The binder covers a largely helical surface of the bacterial HTH-type transcriptional regulator GlnR, where nonpolar and charged side chains intermingle beside a loop near the N terminus. Both the structures and the changes in binding described here are predictions from a computational model, not measurements.

Target sequence: MSLSKITAHMVKIDPDMPLYSIGVVEDILGIPQRILRTYEEKGVIRPSRSDTNRRLYSQTDLSKIQYVHYLTHIKKVNLSGVKEIFDLLGKIPAEAREIILAESEQEIQALSEEKKKILHEGAEDIEKEILTK

Starting nanobody sequence: QVQLVESGGGLVQAGGSLRLSCAASRSSFISFIMGWYRQAPGKQRELVADIFLFGITNYADSVKGRFTIARDNAKNTAYLQMNSLKPEDTAVYYCNAPSWFDPDRQLWGQGTQVTVSS

In silico complex, binder last:
Amino acid sequence: MSLSKITAHMVKIDPDMPLYSIGVVEDILGIPQRILRTYEEKGVIRPSRSDTNRRLYSQTDLSKIQYVHYLTHIKKVNLSGVKEIFDLLGKIPAEAREIILAESEQEIQALSEEKKKILHEGAEDIEKEILTK
Amino acid sequence: QVQLVESGGGLVQAGGSLRLSCAASRSSFISFIMGWYRQAPGKQRELVADIFLFGITNYADSVKGRFTIARDNAKNTAYLQMNSLKPEDTAVYYCNAPSWFDPDRQLWGQGTQVTVSS
Repeated sequence: MSLSKITAHMVKIDPDMPLYSIGVVEDILGIPQRILRTYEEKGVIRPSRSDTNRRLYSQTDLSKIQYVHYLTHIKKVNLSGVKEIFDLLGKIPAEAREIILAESEQEIQALSEEKKKILHEGAEDIEKEILTK
Repeated sequence: QVQLVESGGGLVQAGGSLRLSCAASRSSFISFIMGWYRQAPGKQRELVADIFLFGITNYADSVKGRFTIARDNAKNTAYLQMNSLKPEDTAVYYCNAPSWFDPDRQLWGQGTQVTVSS
């Protein structure tokens, strides 16, 4: 184990550390808080909770949220389908998973400016069709 | 298997500039987020800046307006442009690319030293 885990006053910042409140996530990603709550309610994102029971998201959570939002808003996959995709990803070797996720990121980066706006701002009509199922 | 390699650190006078680079060693590496963290002696490692897919950025308050993060997706490289450097910016700077599905595969570079003299 690294020395950083031995000393109590030298906390290593790690991407899984819960850092962001739901309002900050909304500001960073442009995803409305109601959609972020739906992702939790449907079990696709599981943020940590503070001592006062407020949602706290990590950098890893934010990366996952971006992928979920792409699947729902660009690929039109409903949340049940997102859960099945995640289940299948969990059953393949990590190297294959890296390739699949890398291909998805390349597709996302190649999106038109119109579709990038959908990912950043959300689309109410798509949300009603995709998130109600 | 995949390594992040930081470069561009060094010694610079206060008010000066440096540009850090972080490159992934393999073309199969992809992350929706690339970030820079720093750790000064005796202090906790802190987030400096993140860049998300589509160029969304996030900065620590202490560096806003002075530092700019960018990524070149064709080169799979992140950059940190550091202007108006202050002695309190002295730290080891680490590049990071979180793995949201495989937490055991988190990627950190070895770090690059930035020293700002008064």

Numbering is sequential along each chain, without an antibody scheme. All mutations are in the binder, and each candidate is built on and compared with the baseline, the best design up to that point.

The p.Gln106Asn variant is predicted to be about as able to bind the target as the baseline. In CDR3, Gln106 rests against target Pro15, whereas the shorter Asn only grazes Pro15 and Asp16. That contact appears to contribute little, and Gln is retained.

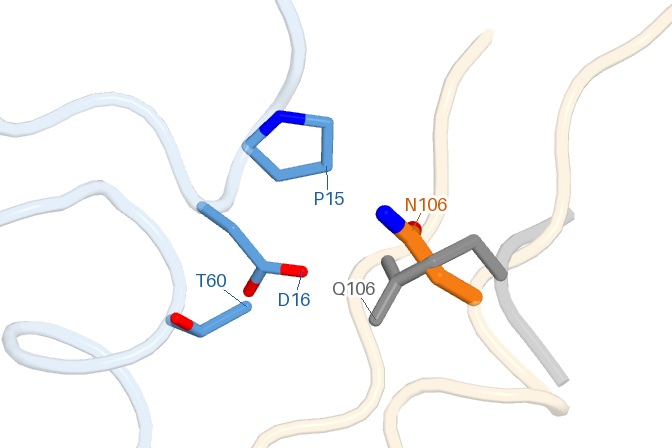
Close-up of p.Gln106Asn with target Pro15, Asp16 and Thr60; in close-ups the old side chain is gray, the new one orange and target residues blue. Here and below, any dashes link polar atoms that lie close in one sampled model; the text follows the consensus of the predictions, so the two can differ.

Mutation p.Pro98Ile is expected to benefit binding. This CDR3 proline touches target Pro15, and Ile reaches both Pro15 and Ile13, plausibly covering more of the loop's nonpolar surface. The pose also shifts: binder Leu53 gains target Ser63 and Gln66, while binder Tyr37 loses its hydrogen bond to target Gln59. The candidate becomes the baseline.

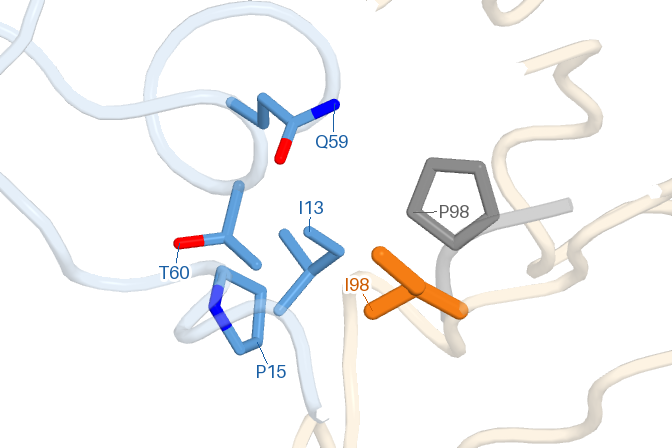
Close-up of p.Pro98Ile with target Ile13, Pro15, Gln59 and Thr60.

Modeling suggests that p.Ile56Phe + p.Phe101Glu greatly loosens binding. In the baseline, Ile56 of CDR2 contacts target Ile28, and Phe101 of CDR3 lies against target Leu89, Gly90 and Arg97. The candidate cannot be placed reliably. Added bulk at the first site or a charge beside target Leu89 could be responsible, and neither mutation is kept.

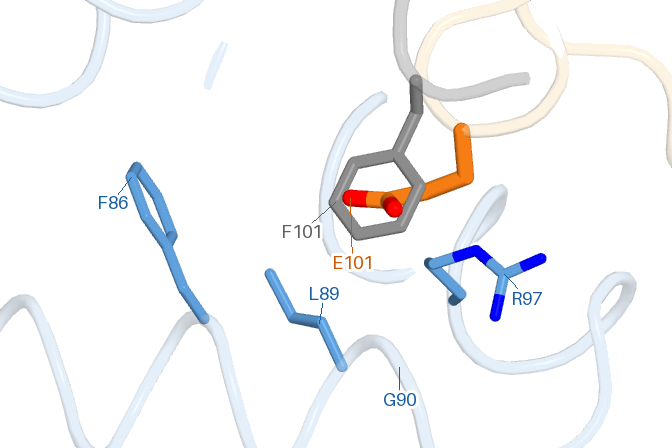
Close-up of p.Phe101Glu with target Phe86, Leu89, Gly90 and Arg97.

In the model, p.Ser28Ile probably improves binding. This CDR1 serine only brushes target Ala102, and Ile makes no consistent contact, so the effect seems indirect, perhaps through loop shape. Nearby, binder Arg26 gains a salt bridge to target Glu98, and binder Ile30 gains contact with target Tyr67 and a backbone hydrogen bond to Glu105. The mutation is carried forward.

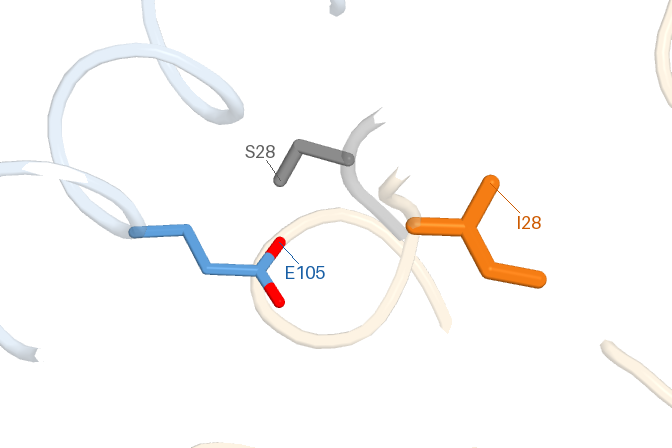
Close-up of p.Ser28Ile with target Glu105, the old binder superposed on the new pose.

The p.Phe54Tyr variant is predicted to be less able to bind. Phe54 of CDR2 sits among target Gln66, Tyr70, Ile108 and Leu119, with a backbone hydrogen bond to His120. Tyr keeps only Gln66 and Ile108, suggesting that its hydroxyl is poorly accommodated in this largely hydrophobic site. The baseline stands.

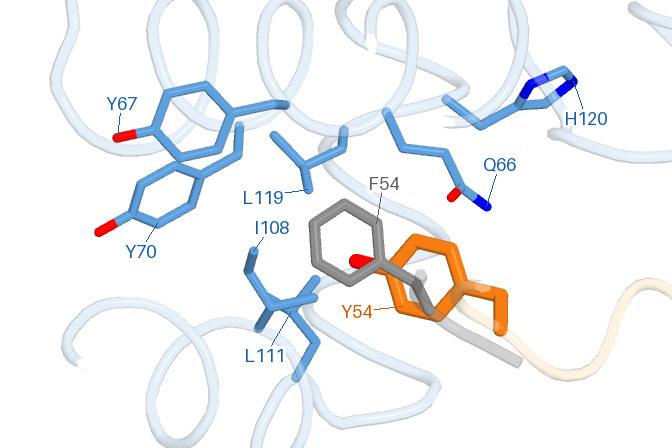
Close-up of p.Phe54Tyr with target Gln66, Tyr70, Ile108, Leu119 and His120.

Mutation p.Asp102Glu is expected to be detrimental to binding. Asp102 of CDR3 lightly touches target Ala94 and Arg97, whereas the longer Glu brings its negative charge close to target Glu98, where repulsion is likely. The pose shifts, and binder Ile30 loses target Tyr67, Glu105 and Ile108. Asp is retained.

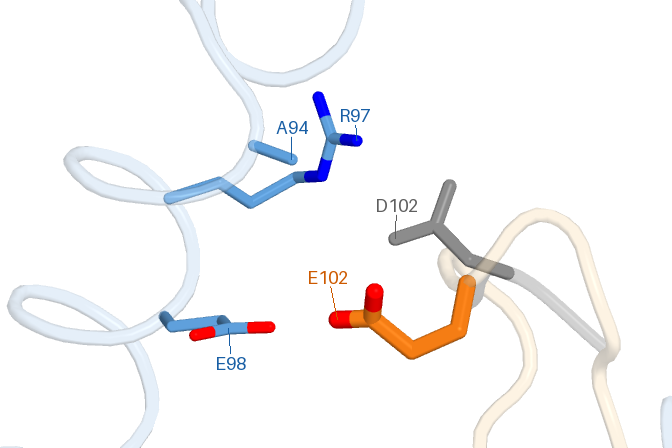
Close-up of p.Asp102Glu with target Ala94, Arg97 and Glu98.

The model indicates that p.Phe54Ile loosens binding considerably. No dependable complex emerges once the ring contacting target Gln66, Tyr70, Ile108 and Leu119 is removed. Ile is hydrophobic too, but presumably lacks the reach and flat face to span these residues. The candidate is discarded.

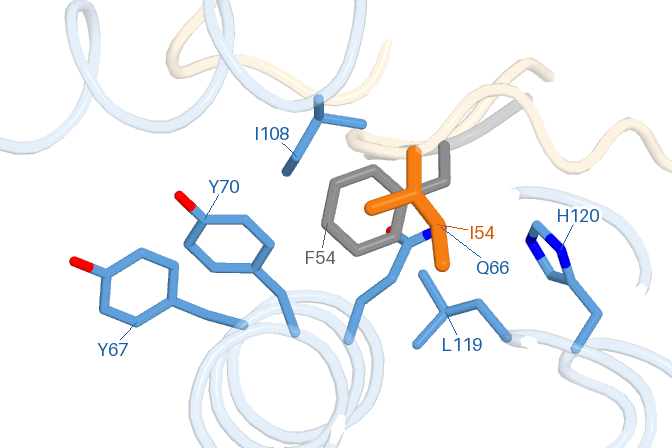
Close-up of p.Phe54Ile with target Gln66, Tyr70, Ile108 and Leu119.

By prediction, p.Ser99Tyr + p.Phe101Tyr probably impairs binding severely. In CDR3, Tyr99 lies against target Glu98, which Ser only skimmed. Binder Tyr101 keeps target Leu89 and Arg97, adds Leu101 and hydrogen-bonds to the Gly90 backbone. However, binder Arg26 loses its salt bridge to target Glu98, and binder Ile30 loses target Tyr67 and Ile108. These losses may outweigh the local gains, although neither mutation can be singled out. Both are dropped.

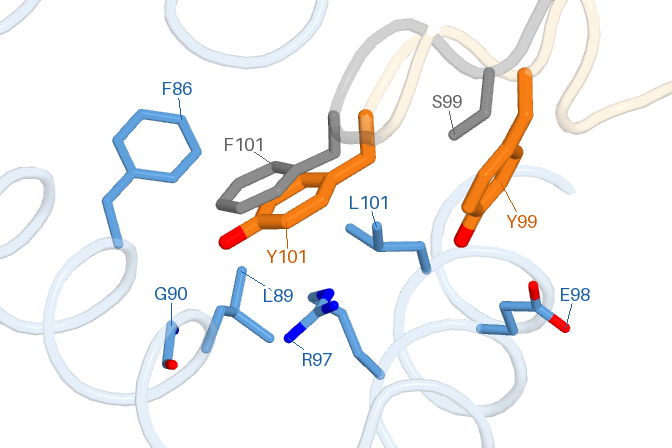
Close-up of p.Ser99Tyr + p.Phe101Tyr with target Leu89, Gly90, Arg97, Glu98 and Leu101.

The p.Ile56Leu variant is predicted to be far less able to bind. Binder Ile56 now contacts target Ile28, Leu29, Gln66 and His120, of which Leu retains only Ile28, and the salt bridge from binder Arg26 is also lost. As the side chains are isomers, the site appears sensitive to shape. Ile stays.

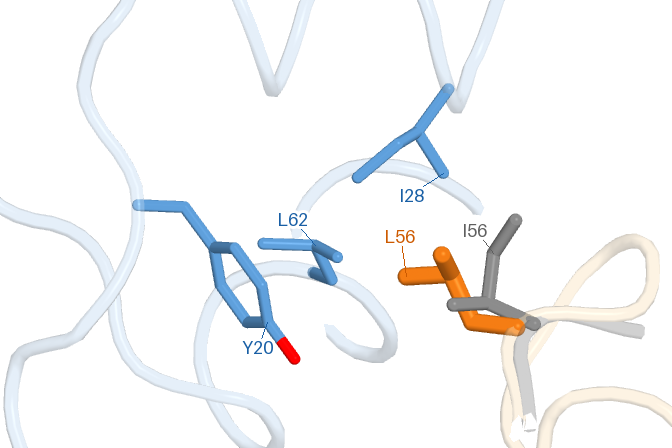
Close-up of p.Ile56Leu with target Tyr20, Ile28 and Leu62, the old binder superposed on the new pose.

Mutation p.Ile33Glu is expected to be highly detrimental to binding. Ile33 of CDR1 is in contact with target Gln59, Thr60 and Ser63, and with Glu the binder's position becomes uncertain. These neighbors are polar but uncharged, so a carboxylate may be buried without a compensating charge. The baseline is unchanged.

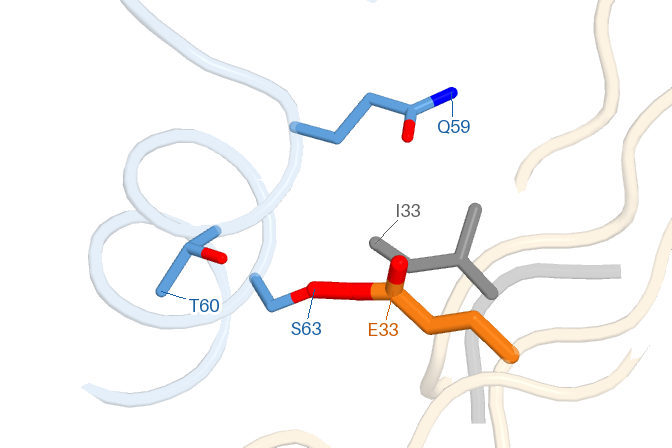
Close-up of p.Ile33Glu with target Gln59, Thr60 and Ser63.

The modeled complex suggests that p.Arg105Tyr markedly loosens binding. Arg105 of CDR3 lies along target Glu98 and forms a salt bridge with it, whereas neutral Tyr finds no stable partner. Binder Ile30 also loses target Tyr67, Glu105 and Ile108. The charge pair probably helps seat the binder, and Arg is kept.

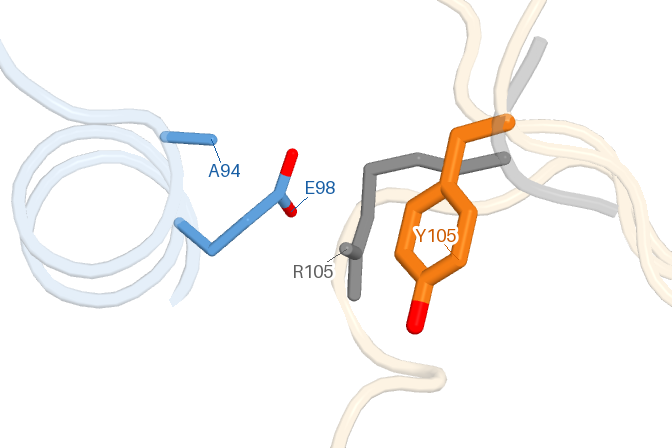
Close-up of p.Arg105Tyr with target Ala94 and Glu98.

According to the model, p.Phe101His + p.Gln106Phe probably impairs binding. Binder His101, smaller and more polar than Phe, keeps target Arg97 and gains Leu101 but leaves Leu89 and Gly90. Binder Phe106 touches target Ile13 and Pro15, giving up the contact with Lys12 and the hydrogen bond to the Ile13 backbone that Gln makes in this baseline. The pose shifts, and either mutation could account for the decline. Neither is adopted.

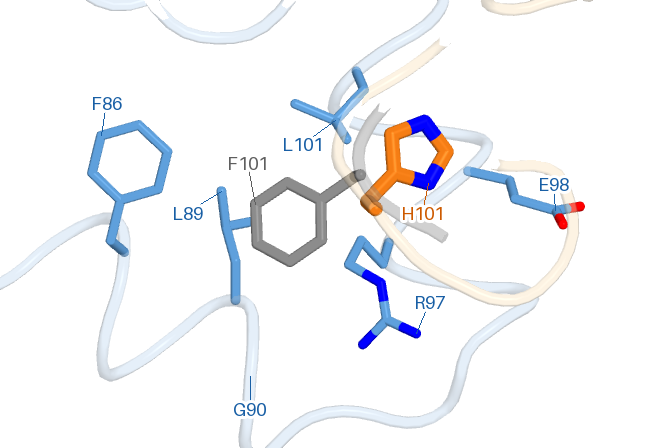
Close-up of p.Phe101His with target Leu89, Gly90, Arg97 and Leu101.

The p.Phe54Val variant is predicted to be much less able to bind. As with Ile at this position, no reliable binding mode is found. Val is smaller still and probably cannot replace the ring between target Tyr70, Ile108 and Leu119. Phe is retained.

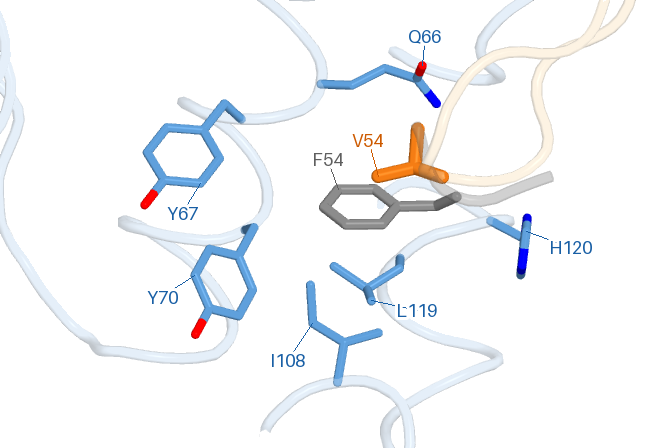
Close-up of p.Phe54Val with target Tyr70, Ile108 and Leu119, the variant superposed on the earlier design's pose.

The combination p.Ile33Asn + p.Phe52Leu is expected to be highly beneficial for binding. Where Ile33 only touched the target, Asn hydrogen-bonds to target Ser63 and the Gln59 backbone. In CDR2, Leu52 preserves the contacts of Phe with target Gln59 and Leu62. Binder Leu53 gains a backbone hydrogen bond to target Ser63, although binder Ile30 loses its own to Glu105. A neutral amide plausibly suits this polar patch, but the individual contributions are unresolved. The pair forms the new baseline.

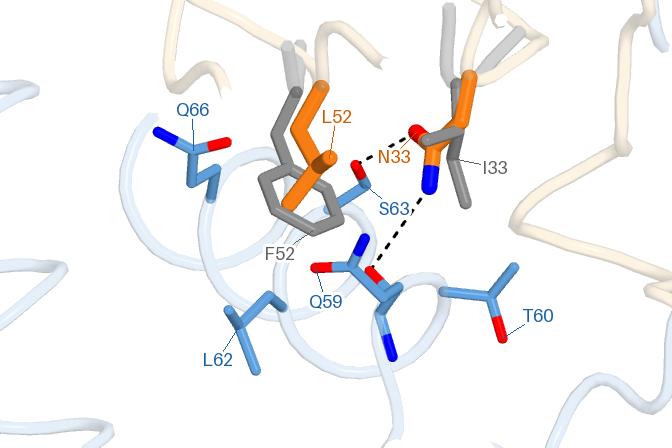
Close-up of p.Ile33Asn + p.Phe52Leu with target Gln59, Thr60, Leu62 and Ser63.

Modeling indicates that p.Leu53His loosens binding. Leu53 of CDR2 nestles against target Ser63, Gln66 and Tyr67, with backbone hydrogen bonds to Ser63 and Gln66. In a shifted pose, His hydrogen-bonds to target Ser63, Glu105 and Gln109 but leaves Gln66 and Tyr67, and binder Arg26 loses its salt bridge. The new polar contacts apparently do not make up for the original fit, and Leu stays.

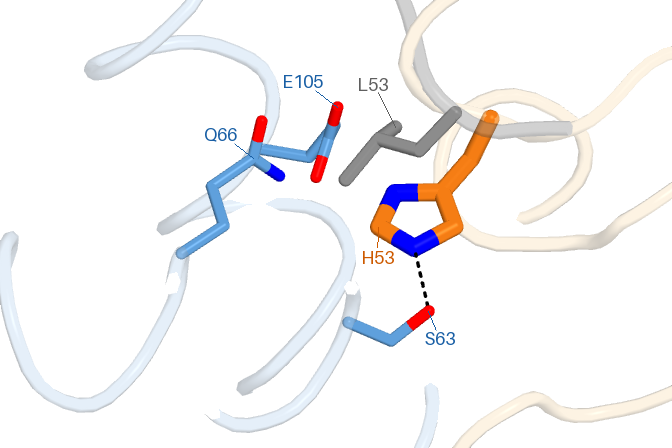
Close-up of p.Leu53His with target Ser63, Gln66 and Glu105, the old binder superposed on the new pose.

In the prediction, p.Asn33Gln probably impairs binding. Gln keeps the hydrogen bond to target Ser63 but loses the one to the Gln59 backbone, and the backbone bond from binder Leu53 to target Ser63 also disappears. The extra methylene seems to misplace the amide, so Asn is retained.

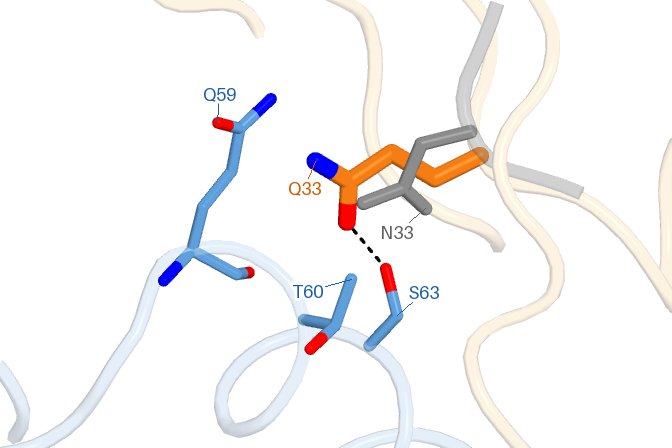
Close-up of p.Asn33Gln with target Gln59, Thr60 and Ser63.

The p.Phe54Trp variant is predicted to bind about as well as the baseline. Trp preserves the contacts with target Gln66, Tyr70, Ile108 and Leu119, adding Tyr67 and a backbone hydrogen bond to Gln66, while binder Ser27 loses its hydrogen bond to target Glu105. The site appears to accept a larger ring without net gain, and Phe remains.

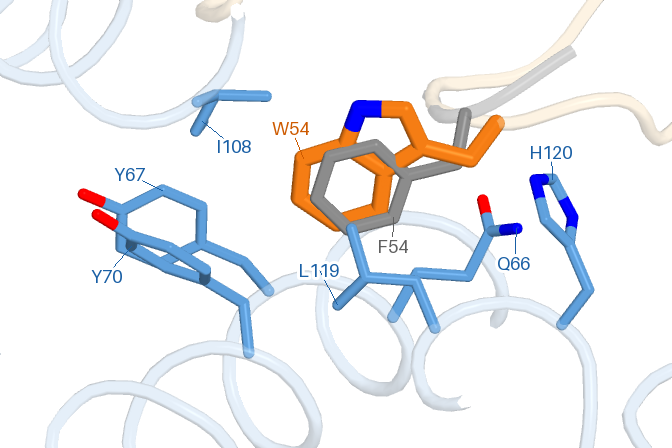
Close-up of p.Phe54Trp with target Gln66, Tyr67, Tyr70, Ile108 and Leu119.

Mutation p.Ile30Leu is expected to be roughly neutral for binding. Both side chains at this CDR1 position touch target Leu101 and Glu105, with Leu exchanging Tyr67 for Ser104 and Ile108. The trade seems even, and the baseline is unchanged.

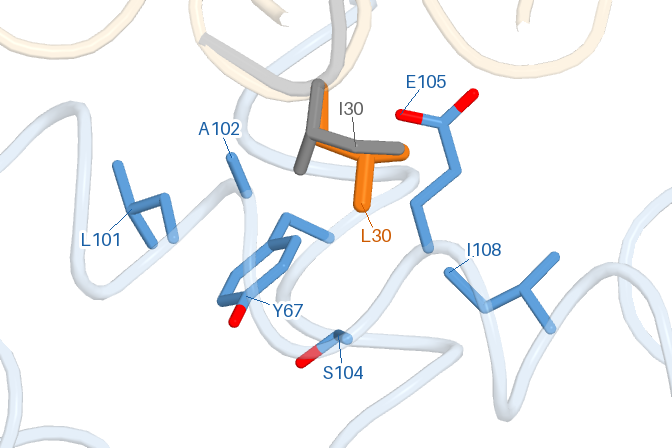
Close-up of p.Ile30Leu with target Tyr67, Leu101, Ser104, Glu105 and Ile108.

The best design overall carries p.Ser28Ile + p.Ile33Asn + p.Phe52Leu + p.Pro98Ile. It is predicted to bind far better than the starting nanobody, and its interface is modeled with confidence.

Final sequence: QVQLVESGGGLVQAGGSLRLSCAASRSIFISFNMGWYRQAPGKQRELVADILLFGITNYADSVKGRFTIARDNAKNTAYLQMNSLKPEDTAVYYCNAISWFDPDRQLWGQGTQVTVSS

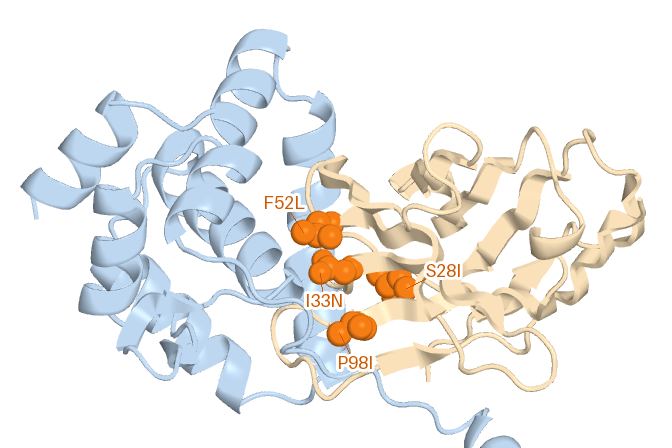
The whole final complex, with the target pale blue, the binder pale orange and side chains that differ from the start as orange spheres.

Against this target, the predictions favor closely fitted hydrophobic side chains: Phe or Trp at binder position 54 against target Tyr70, Ile108 and Leu119; Leu at 53 beside target Gln66 and Tyr67; Ile at 56 against target Ile28; Ile at 98 against target Ile13; and Ile or Leu at 30 beside target Leu101. Ile at binder position 28 seems to help indirectly. Binder Trp100 and Phe101 also carry the interface, around target Tyr67 and Leu89 respectively, although Trp100 is never varied and Phe101 only in pairs.

Among polar contacts, the predictions favor a short neutral amide at binder position 33, accompanied by Leu52, for target Gln59 and Ser63, and positive charge from binder Arg105 and Arg26 facing target Glu98. They disfavor Glu at binder positions 33 and 102, Gln in place of Asn33, His at 53, small aliphatic residues or Tyr at 54, Leu at 56 and Tyr at 105. Added hydrogen bonds are not favored when they come at the cost of established contacts.